# Antibody loop edits against a glutathione binding-like protein

Target sequence: MQPEGSTGRYRQQSWLNFIASELHKMYSPWLFHPEYGTQAQDVARQKIAERLGVVESHLAKSGPYLAGERFSAADAYLFTIVGWSAFTKVDLTAFPQLRAFMDRVGARPNVRAAMQAEGMKIAA

Starting antibody Fv: VH: EVQLLESGGGLVQPGGSLRLSCAASGFTVSSYGMSWVRQAPGKGLEWVSAIYGREGLKYYADSVKGRFTISRDNSKNTLYLQMNSLRAEDTAVYYCARAIGPGNPAFELWGRGTLVTVSS VL: QSVLTQPPSVSAAPGQKVTISCSGSSSDPSLMFFSWYQQLPGTAPKLLIYDSNKRPSGIPDRFSGSKSGTSATLGITGLQTGDEADYYCGTLDFFILQYVFGGGTKLTVL

The target was a glutathione binding-like protein from Hyphomicrobiales, possibly a single domain of it. The site was largely helical, combining a stretch from Phe79 to Phe87, a loop around Asp91 and Leu92, charged residues such as Arg99, Asp103 and Arg112, and the tail from Lys121 to Ala124. The starting antibody met it mainly through CDR-H2 and CDR-L3.

Antibody residues carry HC for the heavy chain or LC for the light chain, numbered sequentially along each; residues without a prefix belong to the target. However believable they seem, all structures and binding effects described here were computed, and none was measured.

## CDR-H2 and the surface around Phe87

HC Glu55Gln/Tyr59Pro made the modelled interface deteriorate sharply relative to the starting design. HC Glu55 had hydrogen-bonded to the backbone of Leu92 and rested against Leu92, Thr93 and Arg99, although it lay near the like-charged Asp91. HC Tyr59 had hydrogen-bonded to the backbone of Gly83. The variant could not be placed reliably on the target. Proline cannot make the tyrosine's hydrogen bond and restricts the backbone, which made it a plausible cause, but the effects of the paired edits could not be separated.

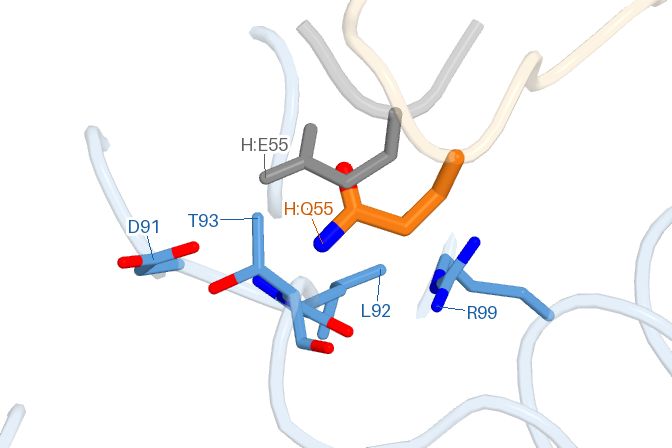
HC Glu55Gln is overlaid on the earlier pose near Asp91, Leu92, Thr93 and Arg99, with the old side chain gray, the new one orange and target residues blue. In every panel, a dashed line is a polar contact in that particular model; a bond that most other predictions lack is treated as absent in the text.

HC Tyr52Ala scored far below the starting design. The tyrosine had lain against Ala86 and Phe87, and with alanine no dependable binding pose emerged. A methyl group covers much less surface than an aromatic ring, so the edit probably left this nonpolar patch poorly filled.

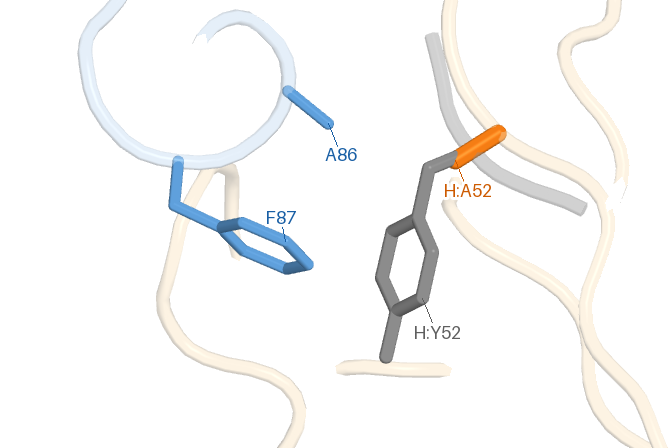
HC Tyr52Ala is superimposed on the earlier pose beside Ala86 and Phe87.

With HC Tyr59Asn, the antibody was much less likely to bind, by the model. The tyrosine's hydrogen bond to the Gly83 backbone gave way to an uncertain pose. Asparagine can also donate hydrogen bonds, but it is shorter and has no ring, suggesting that polarity alone was not enough here.

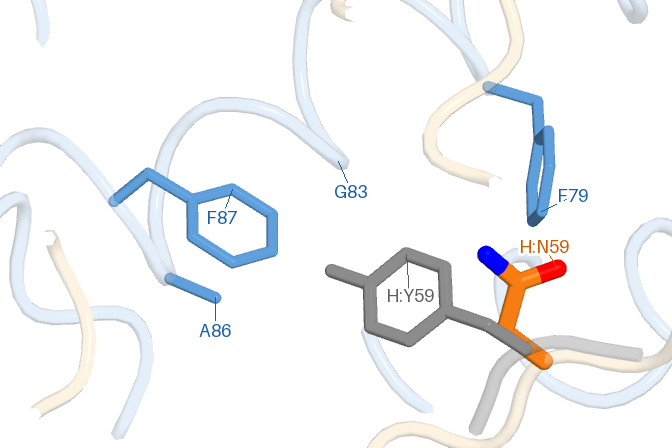
HC Tyr59Asn is laid onto the earlier pose with Phe79, Gly83, Ala86 and Phe87.

HC Arg54Lys performed about the same in silico as the starting design and was not kept. Arginine had formed a salt bridge with Asp91, whereas lysine only grazed Thr93. That bridge apparently contributed little, as is common for ion pairs exposed to water. Both residues are positive, however, so the need for the charge itself went untested.

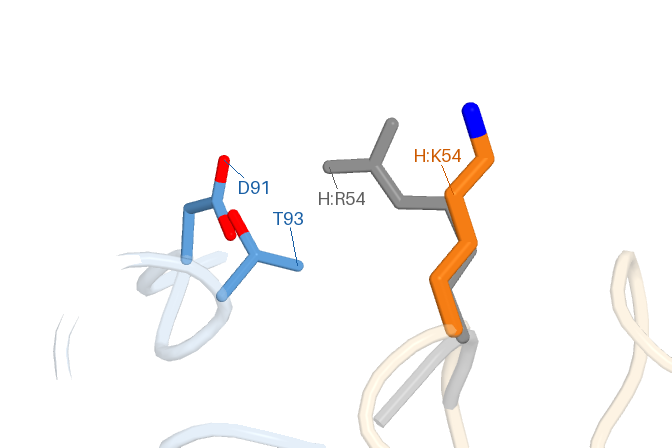
HC Arg54Lys is shown with Asp91 and Thr93.

HC Glu55Asp underperformed the starting design by a wide margin in silico. Glutamate had reached the Leu92 backbone and lain along Thr93 and Arg99; the aspartate variant had no trustworthy pose. Aspartate keeps the charge on a shorter side chain, so it may have missed the hydrogen bond while still paying for a carboxylate near Asp91.

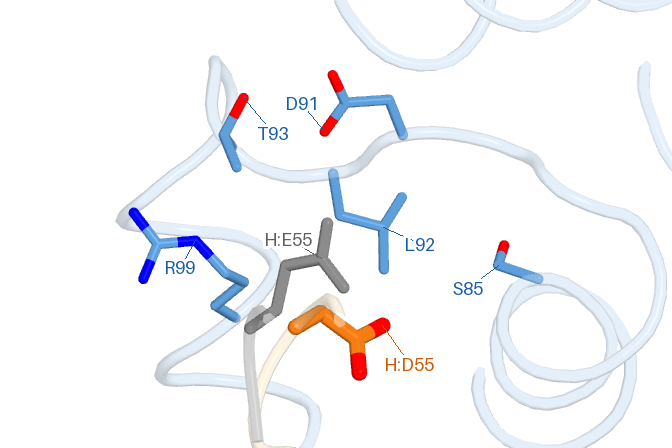
HC Glu55Asp is overlaid on the earlier pose among Asp91, Leu92, Thr93 and Arg99.

For HC Tyr52Asp, the modelled interface deteriorated greatly. The ring that had covered Ala86 and Phe87 was gone, and the complex could not be modelled with confidence. Burying a carboxylate against nonpolar groups is costly, but alanine had fared badly too, so loss of the ring was the simplest explanation for both results.

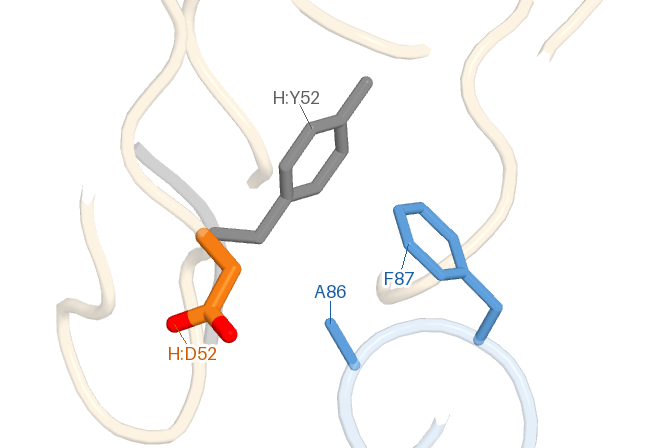
HC Tyr52Asp is placed on the earlier pose next to Ala86 and Phe87.

LC Leu92Asp also scored far below the starting design, which remained the best design so far. This CDR-L3 leucine had pressed against Phe87, and its replacement left the pose unresolved. The likely reason was that aspartate offered the ring little hydrophobic surface and would have had to shed water without gaining a charged partner.

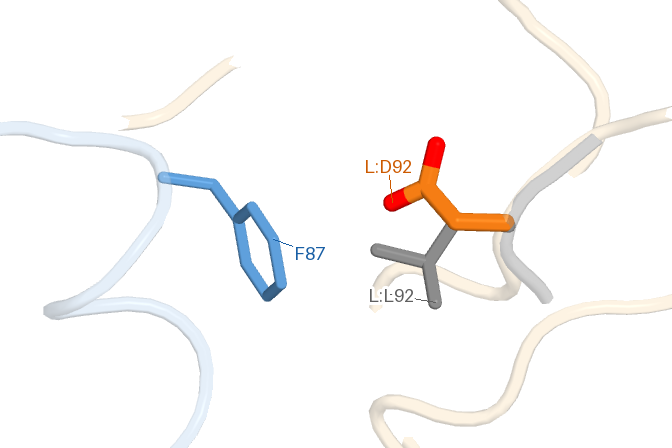
LC Leu92Asp is superimposed on the earlier pose beside Phe87.

## CDR-L3 at the target's tail, and the HC loops

HC Gly53Asp/LC Phe95Gly outperformed the starting design in silico and became the best design so far. HC Gly53 had made no stable contact, and the aspartate only brushed Ala86. LC Phe95 had sat against Met115, Lys121 and Ile122, with its backbone hydrogen-bonded to Thr80; glycine kept just faint contact with Thr80, Met115 and Ile122.

Elsewhere, LC Ser30 gained a hydrogen bond to the Ile122 backbone, and LC Gln98 gained one to Arg112. Removing the ring may have let the LC loops settle differently against the target, although either edit could have contributed to the gain.

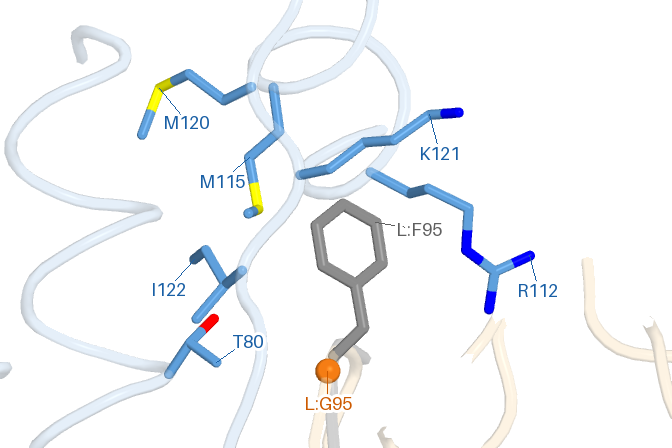
LC Phe95Gly is shown with Thr80, Arg112, Met115, Lys121 and Ile122.

HC Ser31Thr/LC Gly95Phe scored below the best design so far. Neither serine nor threonine at HC 31 held a steady contact with the target. The restored LC Phe95 regained its backbone hydrogen bond to Thr80 and leaned on Ile122. HC Lys65 also gained a hydrogen bond to the Arg108 backbone, and LC Asp93 a salt bridge with Arg112.

In exchange, HC Tyr59 lost its bond to Gly83, LC Ser30 its bond to Ile122, and HC Asp62 its salt bridge with Arg112. This was consistent with a ring at LC 95 making local contacts at the expense of the wider fit, though an indirect effect of HC Ser31Thr could not be excluded.

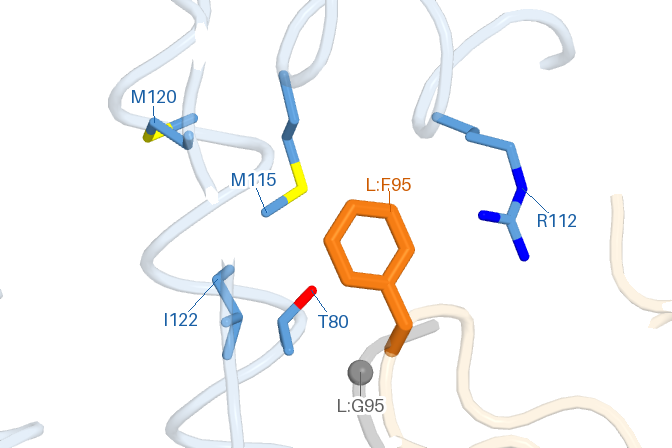
LC Gly95Phe is shown among Thr80, Arg112, Met115 and Ile122.

HC Gly56Arg left the antibody far less likely to bind, by the model. Glycine had only just reached Asp103, and although arginine could in principle pair with that acid, no reliable pose was found. The long side chain may have lacked room or been repelled by Arg99, or the CDR-H2 turn may have needed a backbone shape that glycine adopts most easily.

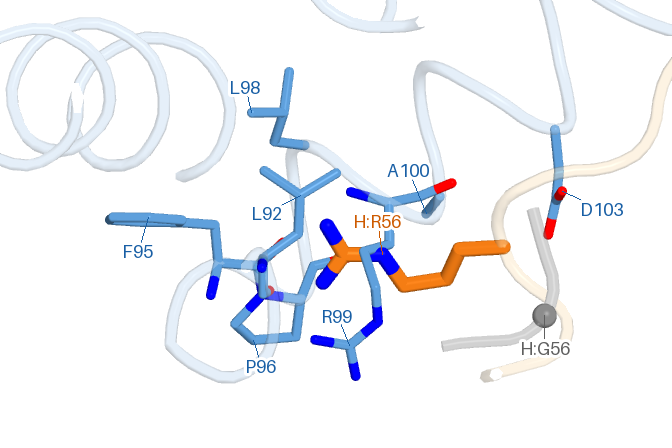
HC Gly56Arg is laid onto the earlier pose near Leu92, Arg99, Ala100 and Asp103.

The modelled interface deteriorated severely with LC Gly95Tyr. In place of glycine's light contact with Thr80, Met115 and Ile122, there was no convincing pose. Phenylalanine had still allowed a defined complex, so bulk alone seemed an incomplete explanation. The added hydroxyl may have crowded the site or been buried without a partner.

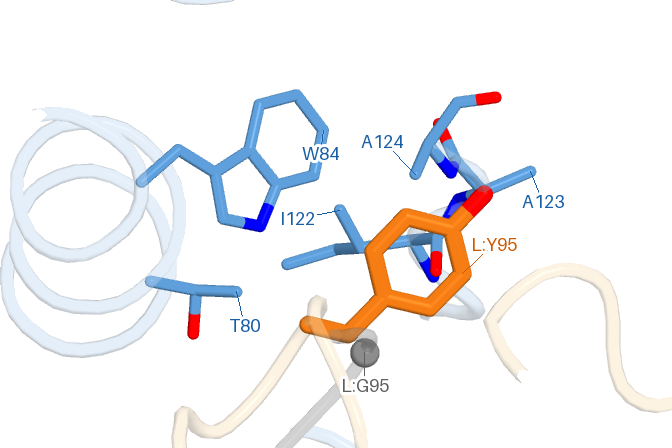
LC Gly95Tyr is overlaid on the earlier pose with Thr80, Trp84 and Ile122 to Ala124.

## Arg112 and the helix at Gly83

LC Gln98Glu improved the modelled interface and was carried forward into the best design so far. The glutamine's hydrogen bond to Arg112 became a salt bridge. Glutamate has nearly the same shape and reach, so the gain plausibly came from adding a complementary charge where the geometry already suited it.

The surroundings adjusted as well. HC Asp62 went from a salt bridge with Arg112 to simple packing, LC Ile96 eased away from that arginine, and HC Tyr59 gained contact with Phe87. Arg112 had in effect exchanged acidic partners.

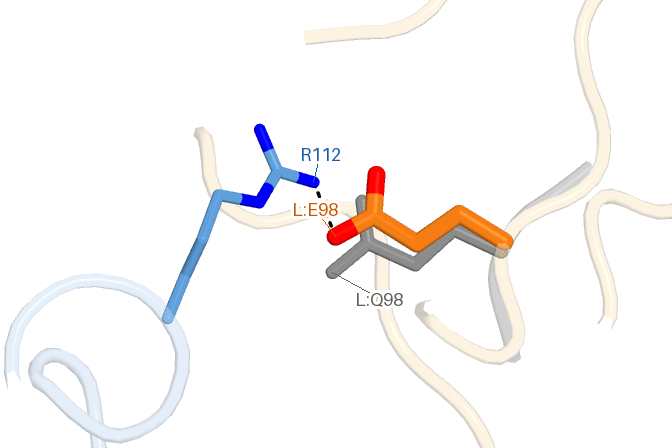
LC Gln98Glu is shown with Arg112.

HC Tyr59Leu fell far below the best design so far in silico. The tyrosine had both hydrogen-bonded to the Gly83 backbone and lain against Gly83 and Phe87; with leucine, the pose was uncertain. Since neither polar asparagine nor nonpolar leucine could stand in for it, this position seemed to need tyrosine's combination of reach, flat ring and hydroxyl.

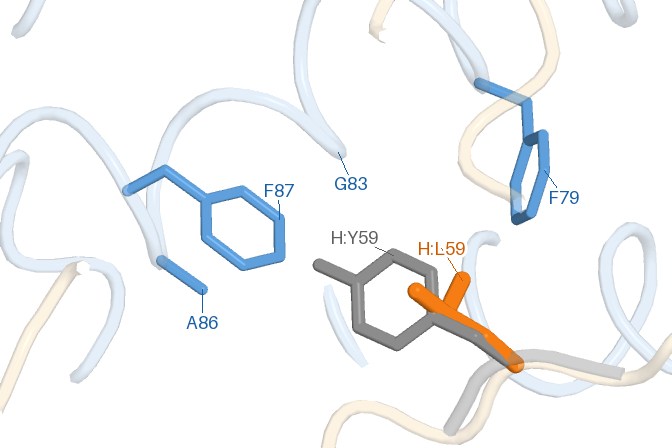
HC Tyr59Leu is superimposed on the earlier pose with Phe79, Gly83, Ala86 and Phe87.

LC Ile96Tyr scored level with the best design so far and was not adopted. Isoleucine had made only marginal contact with Arg112, whereas tyrosine lay against both Arg112 and Met115. Meanwhile HC Asp62 lost contact with Arg112, and HC Asp53 replaced HC Tyr52 against Ala86. There was evidently room for a ring, but its added contact brought no net predicted benefit.

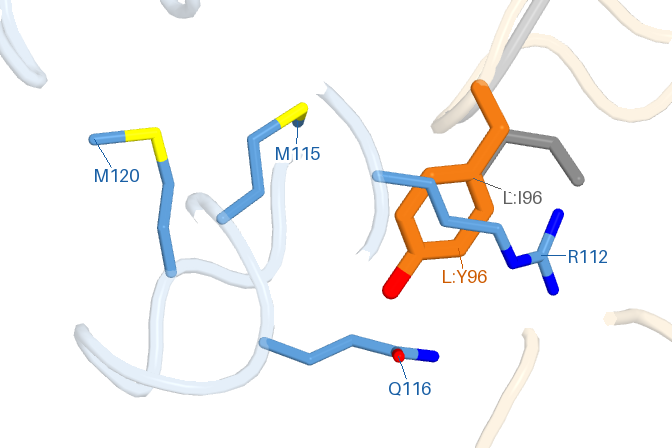
LC Ile96Tyr is shown near Arg112, Met115, Gln116 and Met120.

## CDR-H3 and CDR-H2

With HC Asn104Gln, the antibody was more likely to bind, by the model, and this variant became the best design so far. Neither amide at this CDR-H3 position made steady contact with the target, so direct contacts did not explain the gain. Elsewhere, HC Glu55 formed a salt bridge with Arg99, LC Pro29 met Ala123, and HC Asp53 took over Ala86 from HC Tyr52. A subtle change in the loop, whose neighboring HC Pro105 touched Phe87, might have reseated the antibody.

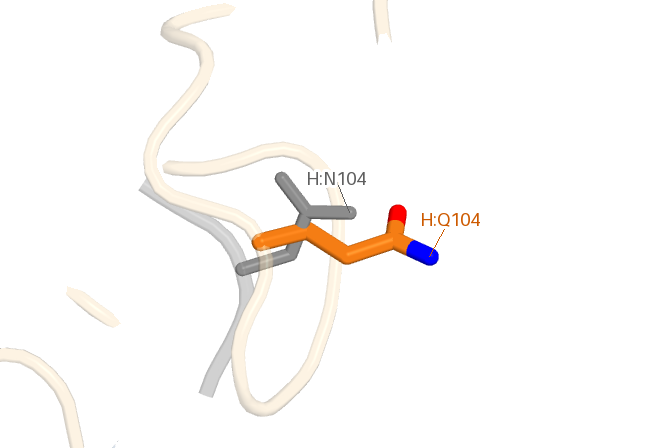
HC Asn104Gln is shown with no target residue close enough to be drawn.

HC Tyr52Trp/Glu55Gly left the modelled interface about as good as before and was not retained. Tryptophan rested on Phe87 as tyrosine had, supporting the idea that HC 52 needed a large ring. Glycine gave up all of the glutamate's contacts with Leu92 and Arg99, but also removed a negative charge from beside Asp91. LC Ile96 lost its packing on Arg112.

Relief of repulsion might have offset the lost bonds, or tryptophan might have compensated. Either way, HC Glu55 was dispensable in this setting, so the poor result with aspartate probably reflected more than missing contacts.

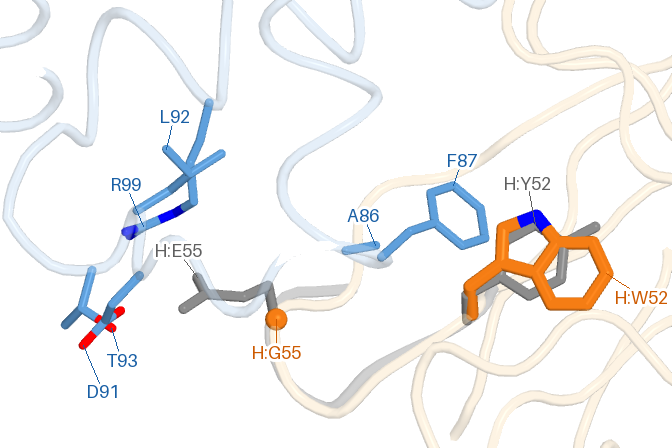
HC Tyr52Trp/Glu55Gly is shown with Ala86, Phe87, Asp91, Leu92, Thr93 and Arg99.

## The interface as a whole

The best design overall carried HC Gly53Asp/Asn104Gln and LC Phe95Gly/Gln98Glu. It far outperformed the starting design in silico, and its interface was predicted with confidence.

Its sequence: VH: EVQLLESGGGLVQPGGSLRLSCAASGFTVSSYGMSWVRQAPGKGLEWVSAIYDREGLKYYADSVKGRFTISRDNSKNTLYLQMNSLRAEDTAVYYCARAIGPGQPAFELWGRGTLVTVSS VL: QSVLTQPPSVSAAPGQKVTISCSGSSSDPSLMFFSWYQQLPGTAPKLLIYDSNKRPSGIPDRFSGSKSGTSATLGITGLQTGDEADYYCGTLDFGILEYVFGGGTKLTVL

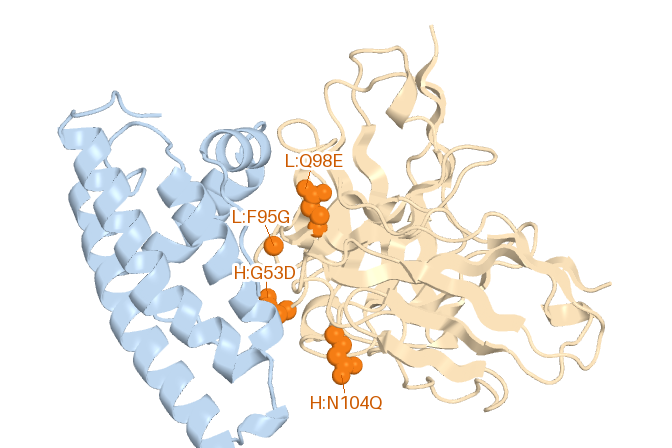
The whole final complex is shown with the target pale blue, the antibody pale orange and the side chains that differ from the start as orange spheres.

The predictions favored a hydrophobic enclosure for Phe87: an aromatic residue at HC 52, leucine at LC 92, and tyrosine at HC 59, which also reached the Gly83 backbone. HC Pro105 and LC Phe94 completed it. LC Phe94 also covered Phe32 and Trp84, LC Leu97 covered Phe79, and HC Leu57 lay against Leu92 and Met102, though none of these was varied.

Around that core, the model favored glutamate at LC 98 facing Arg112, glycine at HC 56 and, for unclear reasons, glutamine at HC 104. Glycine at LC 95 was preferred, having entered together with aspartate at HC 53. HC Glu55 paired with Arg99, and the untested HC Lys58 with Asp103. Lysine at HC 54 and tyrosine at LC 96 were tolerated without gain.

The predictions argued against small residues at HC 52, aspartate at HC 55 or LC 92, replacing HC Tyr59, arginine at HC 56, and rings at LC 95, especially tyrosine. Added local contact was worth pursuing only where the modelled fit improved as a whole.